Mutating a minibinder against the ribonuclease VapC

The target is VapC, a bacterial ribonuclease. Its site is mostly helical, with the hydrophobic Leu12, Tyr13, Leu26, Ala62, Ile63 and Trp70 among the charged Glu23, Arg27, Lys59, Asp65, Glu66 and Arg69. Loop residues such as Gln15, Ala30 and Phe54 also take part.

Target sequence: MIVADTNLLIYLYVQGDRTADSEAVLRRDATWAVPLLWRSEFRNALIGLVRKEFVQLEKAVAIVDEAERWLAGREYSVISRHVLTLAEHSGCSAYDCEFVALAQDLGVPLVTTDQRVLKAFPDLAVSPQTFLG

The starting binder is a 71-residue helical protein that meets this site mainly through its N-terminal loop and first two helices.

Starting sequence: SPLSFMGAARIFLHFQGLESEVAEIFSAAGGDDEKFVEDLLAFAKEKGISEKDYNDIEKELRELLERRKRQ

Here is the predicted structure of the unmutated complex.
């Protein structure tokens, strides 16, 4: 099991330079967990792609519906004190620290491309490349 | 098409609740894109999808496969 950041999910559905890395992470571990915040971040990322005309709205809706069904059994709440403590100590955003807090609570790696998170939490957060060895 | 292989497979397959099976087929193919496409199409046929849906999925996946070969 891994905690996946929202960008890893976008790369999985929408073809781009990092899609191959996301696909390889899925091959290594098909069990992805996310904090409930992921829904808001995923919708925001997809509407950004729709506005740039990379994805049609009908496709973005289908992607959201699919991803929400896939992750429905592995969406988690996080404890606010835990998130705020991590954010204060690390200087990372509270949004990023929701993913970090979940990975700590589940005892699993956070797979992310965010360099600030990777630097702040080197014992927990791993890049797709480091995860794949 | 802006969709990845996984995006296309999951959206065009039309089998809600089969997301884990698609991921397992993808994992079992071990990075062999042709094996993934063939195994996924066999799975779709086994699940009894309509001939129209099967033809649409096959067309989309084979076009994606051809693009990957040209890289």

All structures here are computed, and so is every verdict on whether a mutation strengthens, weakens or maintains binding; nothing is measured. Each variant is made from the best design so far, called the reference, and compared with it.

The first variant, S4I/A23W, is a poorer predicted binder than the start. Ser4, in the binder's N-terminal loop, hydrogen bonds to the backbone of target Leu12 and Tyr13, while Ala23 on helix 2 only grazes target Leu26 and Ala30. Isoleucine has no hydroxyl to offer and tryptophan needs much more room than alanine, so either could be responsible. The variant cannot be placed reliably on the target, which leaves its new contacts unknown.

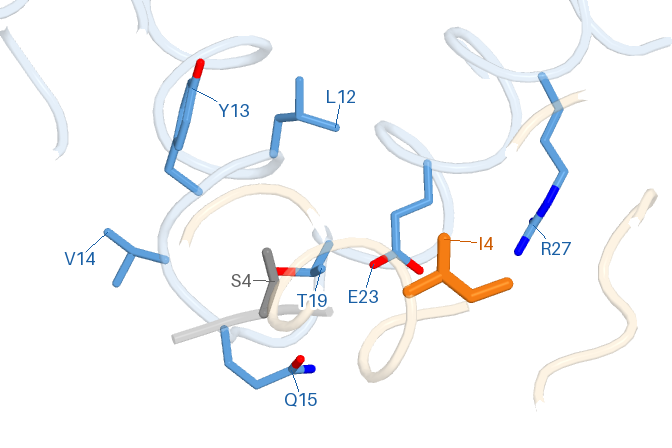
S4I laid onto the reference pose near target Leu12, Tyr13 and Gln15, with the old side chain in gray, the new one in orange and target residues in blue. Each close-up shows one of several predicted models, with close polar atoms joined by dashes; the text goes by what most predictions agree on, which may be fewer bonds.

S4W/R10Y/F26D/S27Y is disfavored by the calculation. Besides Ser4, it replaces Arg10 on helix 1, which forms a salt bridge with target Glu66 and lies against Tyr13 and Trp70. On helix 2 it removes Phe26, which rests on target Glu23, Leu26 and Arg27, and Ser27, which hydrogen bonds to that arginine's backbone. No dependable pose emerges, and the loss cannot be assigned to any one mutation.

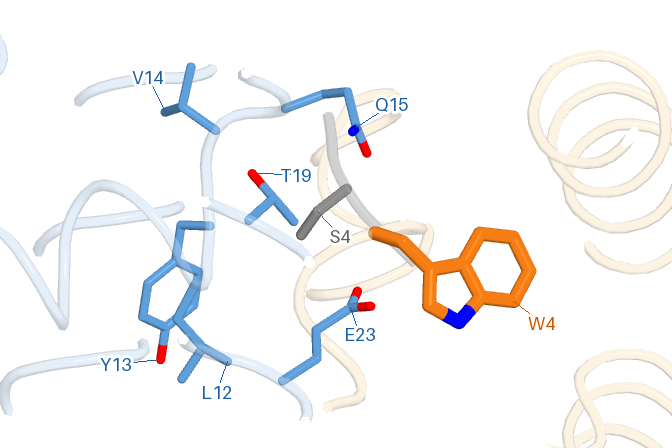
S4W overlaid on the reference pose, with target Leu12, Tyr13, Val14 and Gln15.

P2H/S27L leaves predicted binding about where it was. In the binder's loop, His2 keeps the backbone hydrogen bond that proline makes with target Gln15 and adds contact with target Phe54. Leu27 still touches target Arg27 but gives up the serine's hydrogen bond, and binder Met6 loses target Leu26. The gains and losses may cancel, and neither mutation is kept at this point.

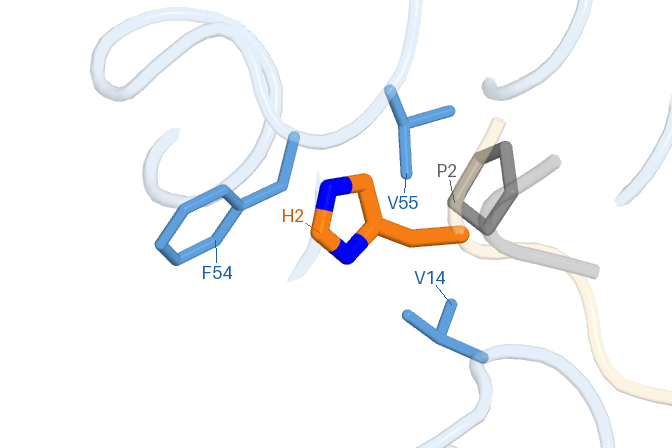
P2H beside target Val14, Phe54 and Val55.

E19V is predicted to weaken binding. Glu19 on helix 2 has mixed surroundings: it pairs with target Arg69 and touches Trp70, but also sits near the like charge of target Glu66. Valine would remove both the attraction and the repulsion, leaving a short nonpolar group among charges. That may be a bad trade, though the variant's pose is too uncertain to tell.

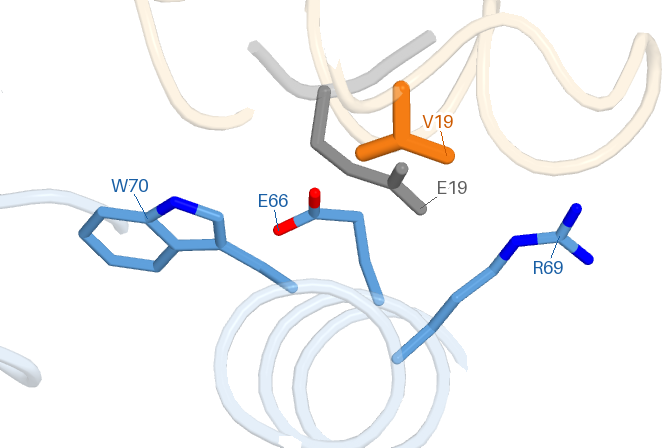
E19V with target Glu66, Arg69 and Trp70.

The pair S4N/F26R is computed to be unfavorable, and its position on the target is unresolved. Asparagine can hydrogen bond, but may be too long to meet the target backbone as Ser4 does. Arginine at binder position 26 would put a positive charge where a ring lay against target Leu26 and Arg27. Either change could account for the result.

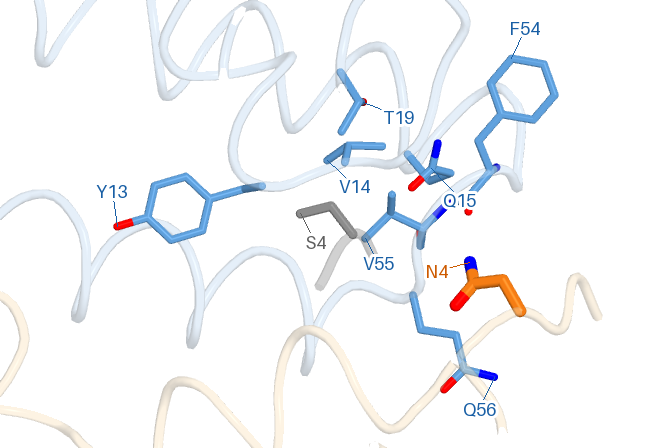
S4N superimposed on the reference pose, near target Tyr13, Gln15 and Phe54.

With M6I, on helix 1, computed binding is essentially unchanged. Isoleucine touches target Leu12 and Leu26 just as methionine does, and binder Ile11 picks up contact with target Glu66. One aliphatic side chain seems able to stand in for another here. The reference keeps Met6.

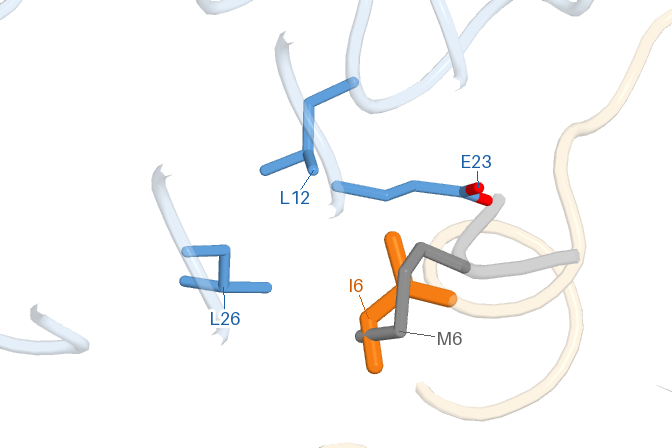
M6I among target Leu12, Glu23 and Leu26.

E19Q comes out about level with the reference in the calculation. Glutamine cannot make the salt bridge to target Arg69, but it also escapes repulsion from Glu66. Set beside the valine result, this suggests that length or polarity matters more than charge at binder position 19. There is no trustworthy pose to confirm that, and Glu19 stays.

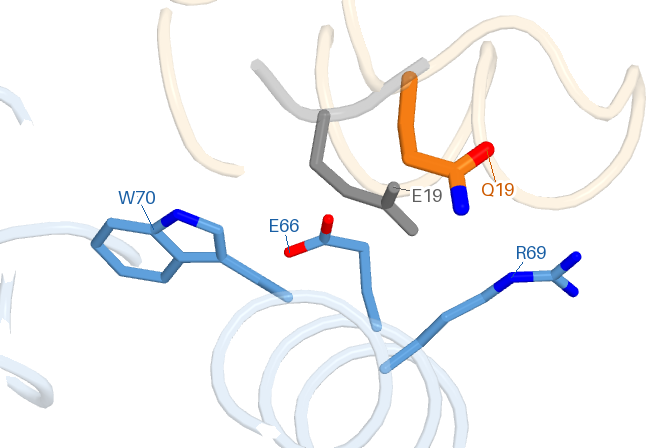
E19Q with target Glu66, Arg69 and Trp70.

P2H/F5L is a far better predicted binder and becomes the reference. His2 retains the backbone bond to target Gln15, lies against target Phe54 and hydrogen bonds to its backbone. Position 5 on helix 1 stays marginal, with phenylalanine skimming target Glu23 and leucine skimming Gln15. Elsewhere, binder Ser4 gains contact with target Gln15, and binder Phe15 with target Ala62. Since P2H made no net difference alongside S27L, the histidine cannot simply take the credit; Leu5 may help the neighboring loop settle.

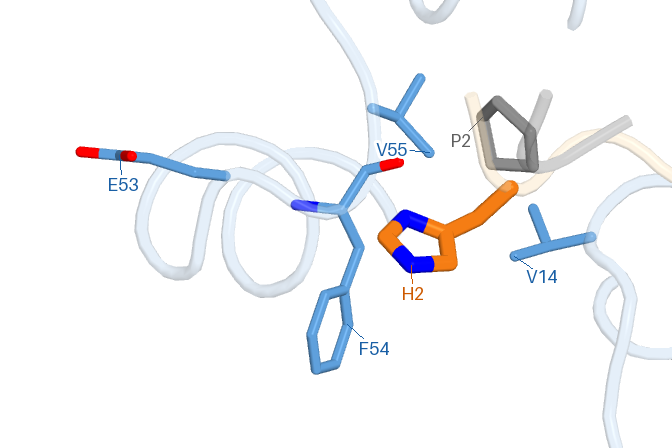
P2H with target Val14, Glu53, Phe54 and Val55.

Against this new reference, L3T/R10Y is strongly disfavored by the calculation. Leu3 in the binder's loop leans on target Lys59, and threonine offers less nonpolar surface for that. Tyrosine cannot reproduce the salt bridge from Arg10 to target Glu66. Both variants carrying R10Y lose ground and lack a reliable pose, although neither tests it alone.

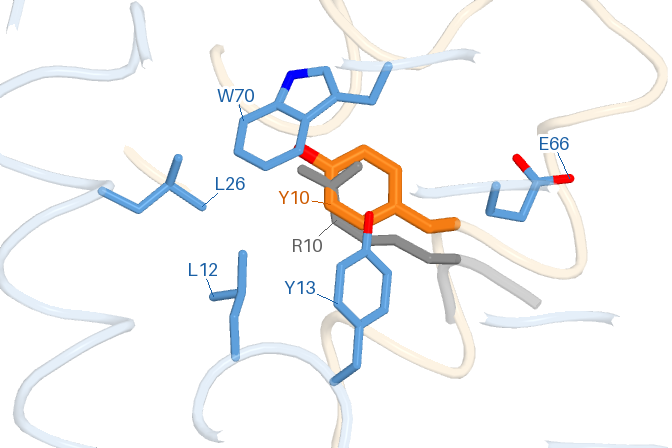
R10Y near target Tyr13, Glu66 and Trp70.

L5H/M6Y is predicted to weaken binding greatly. In the reference, Leu5 only brushes target Gln15 and Met6 sits against target Leu12. Position 6 accepted isoleucine, so a rigid tyrosine ring may be too bulky, or histidine may undo whatever Leu5 contributes. The modelled complex is too uncertain to separate these ideas.

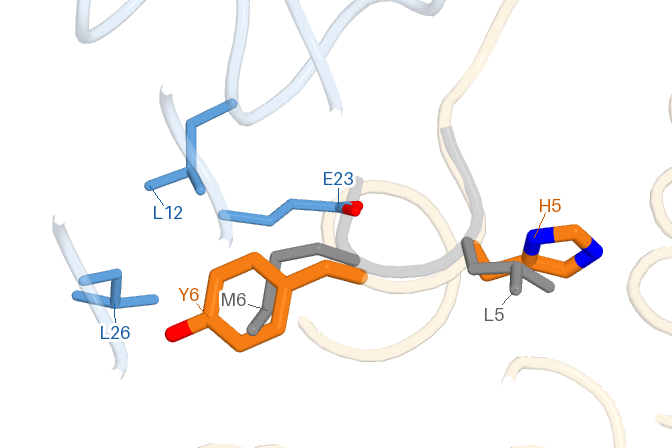
M6Y and L5H with target Leu12, Glu23 and Leu26.

L3V/G7V gives a much poorer predicted binder, with no well-defined placement. Valine shortens the side chain that reaches target Lys59. Gly7 on helix 1 lies just within reach of target Leu12 and Tyr13, so a branched side chain there could hold the helix off the surface. A glycine with little contact can matter simply by being small, though this pair does not isolate that effect.

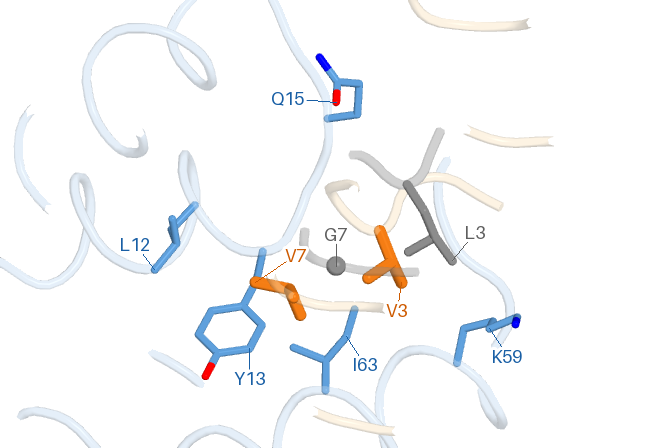
L3V and G7V with target Leu12, Tyr13, Lys59 and Ile63.

V22F is strongly favored by the calculation and is carried forward. Val22 on helix 2 has no consistent contact with the target, and even phenylalanine only grazes target Leu26, which hardly explains so large a gain. Other contacts appear, however: binder His2 makes a backbone-to-backbone hydrogen bond with target Phe54, Ser4 settles against target Tyr13, and Met6 meets target Glu23. The larger ring may improve the binder's own packing and so position these residues better.

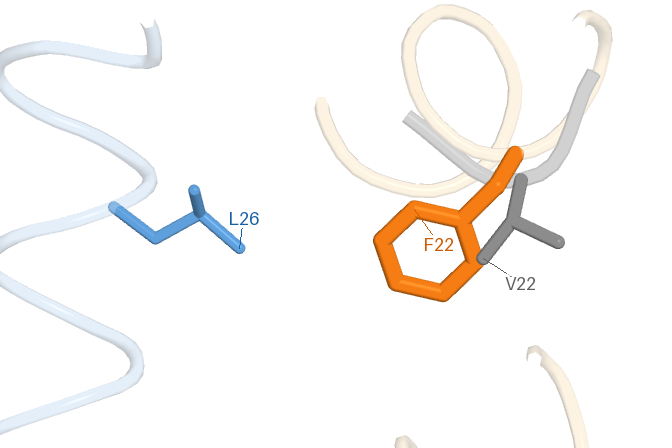
V22F beside target Leu26.

F15Q/A23L/S27L/I49V is predicted to strengthen binding, and all four mutations enter the reference. On helix 2, Leu23 now reaches target Ala30 and Leu27 lies along target Arg27, where the smaller residues of the previous reference made no lasting contact. Gln15 on helix 1 touches target Ala62 less than phenylalanine did, and loop position 49 stays off the interface. Added nonpolar contact from the leucines is a plausible cause, but no mutation is isolated, and S27L was earlier part of a neutral pair.

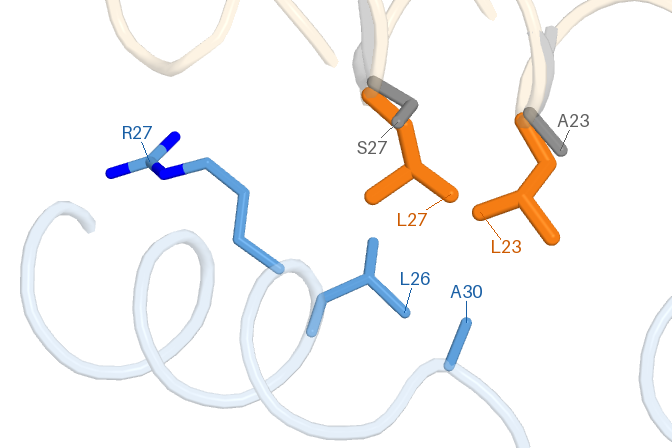
S27L and A23L with target Leu26, Arg27 and Ala30.

H2N makes no appreciable difference to predicted binding. Asparagine keeps the backbone bond to target Gln15 and the contact with Phe54, and it still hydrogen bonds to the Phe54 backbone, though no longer through its own main chain. A ring is apparently not required at binder position 2. His2 is retained.

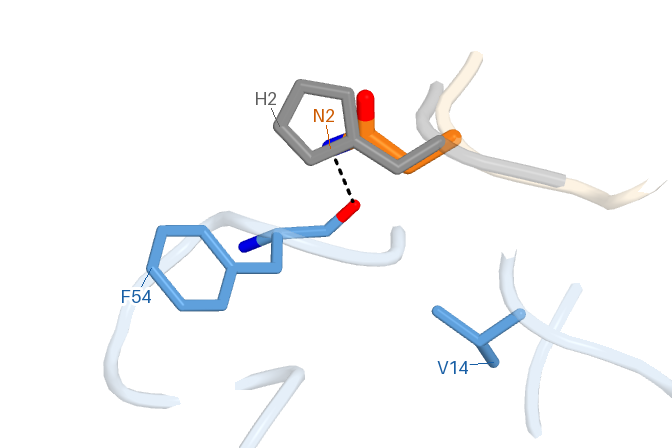
H2N next to target Val14 and Phe54.

L3H/F26I is computed to be highly unfavorable. Leu3 by now spans target Lys59 and Ile63, whereas histidine keeps only Lys59. Phe26 covers target Glu23, Leu26 and Arg27, whereas isoleucine keeps only Arg27. The binder's loop also loosens, losing the main-chain bond from His2 to target Phe54 and the packing of Ser4 against target Tyr13. Each mutation gives up a hydrophobic partner, so both may contribute.

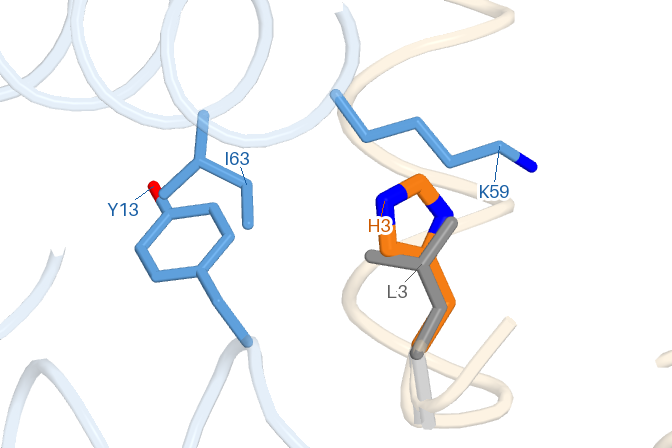
L3H with target Tyr13, Lys59 and Ile63.

The calculation is indifferent to H14A/R62Y, and the reference stands. His14 on helix 1 lies across target Asp65, Glu66 and Arg69, while alanine reaches only Glu66. Position 62 on the binder's helix 4 makes no regular target contact as either residue. Unless tyrosine compensates indirectly, the histidine's extra contacts seem to be worth little.

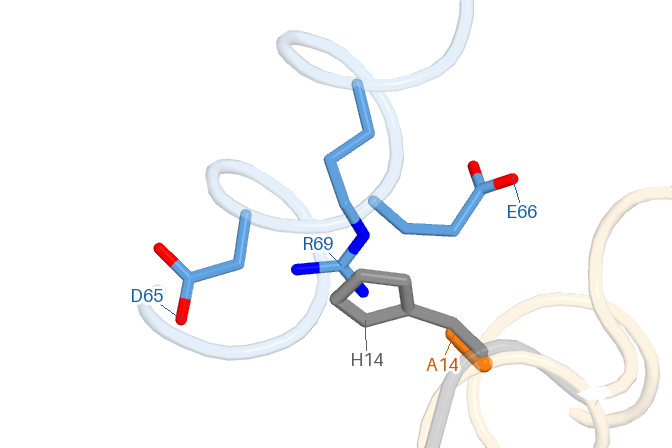
H14A facing target Asp65, Glu66 and Arg69.

R10M/H14E/F26L/R68K is a far poorer predicted binder. Met10 touches target Tyr13, Ala62, Ile63 and Glu66, but loses the salt bridge and the contact with Trp70. Glu14 shifts to target Ala62, perhaps repelled by Asp65 and Glu66. Binder Leu26 scarcely reaches target Leu26, leaving the phenylalanine's patch largely uncovered. Lys68 on helix 4 preserves the salt bridge to target Glu23 but not the arginine's hydrogen bond to Gln15, and binder Glu19 loses its pairing with target Arg69. The cost may be spread over several of these changes.

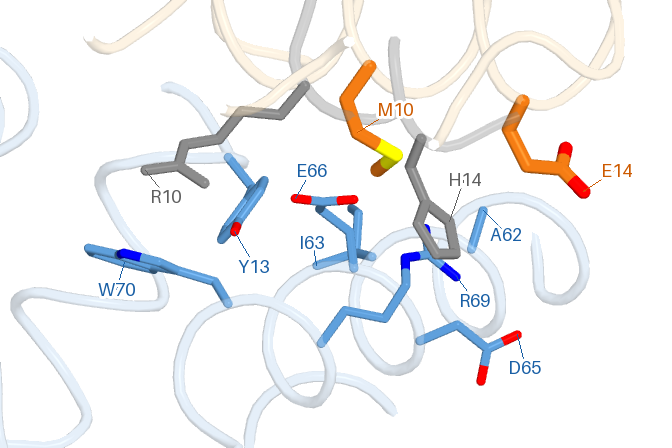
R10M and H14E with target Tyr13, Ala62, Asp65, Glu66 and Trp70.

M6V is roughly neutral in the calculation and is not adopted. Valine keeps the methionine's contact with target Glu23 and adds Leu12, while binder Phe22 sits more firmly on target Leu26. Small losses elsewhere, including the packing of binder Ser4 against target Tyr13, may offset this. As with isoleucine, a branched aliphatic residue is tolerated.

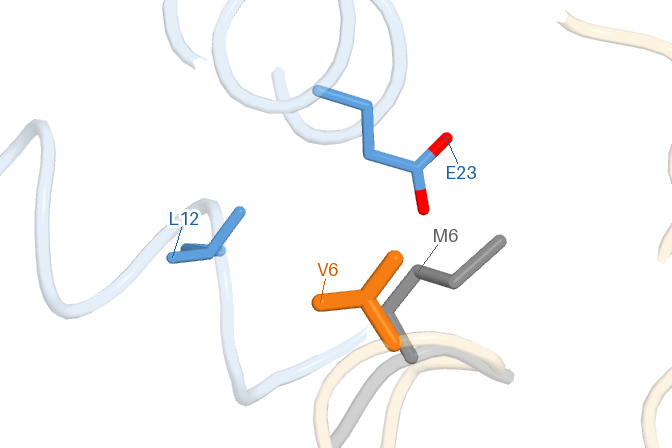
M6V with target Leu12 and Glu23.

The best design overall is P2H/F5L/F15Q/V22F/A23L/S27L/I49V, a far better predicted binder than the start, with a confidently modelled interface.

Final sequence: SHLSLMGAARIFLHQQGLESEFLEIFLAAGGDDEKFVEDLLAFAKEKGVSEKDYNDIEKELRELLERRKRQ

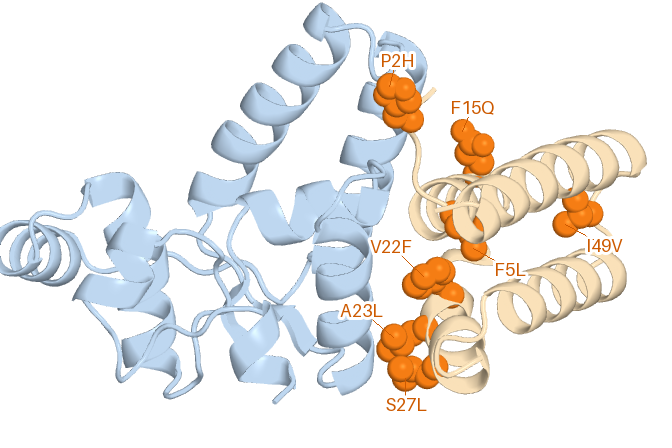
The whole final complex, with the target in pale blue, the binder in pale orange and side chains that differ from the start as orange spheres.

Against this target, the predictions favor an N-terminal loop that hydrogen bonds to the target backbone at Leu12, Tyr13, Gln15 and Phe54. That means histidine or asparagine at binder position 2 and serine at 4, with Leu3 reaching target Lys59 and Ile63. On helix 1 they favor Leu5, a nonaromatic hydrophobic residue at 6, Gly7, and Arg10 to pair with target Glu66 beside Tyr13 and Trp70. Binder Ile11 and Arg68 also sit in the modelled interface, though neither is tested alone.

On helix 2, the predictions favor a long polar residue at 19, phenylalanine at 22 and 26, and leucines at 23 and 27 facing target Ala30 and Arg27. They disfavor valine at 19. With less certainty, because the mutations came in combinations, they also argue against enlarging Ser4 or Gly7, placing tyrosine at 6, and replacing Leu3, Arg10 or Phe26.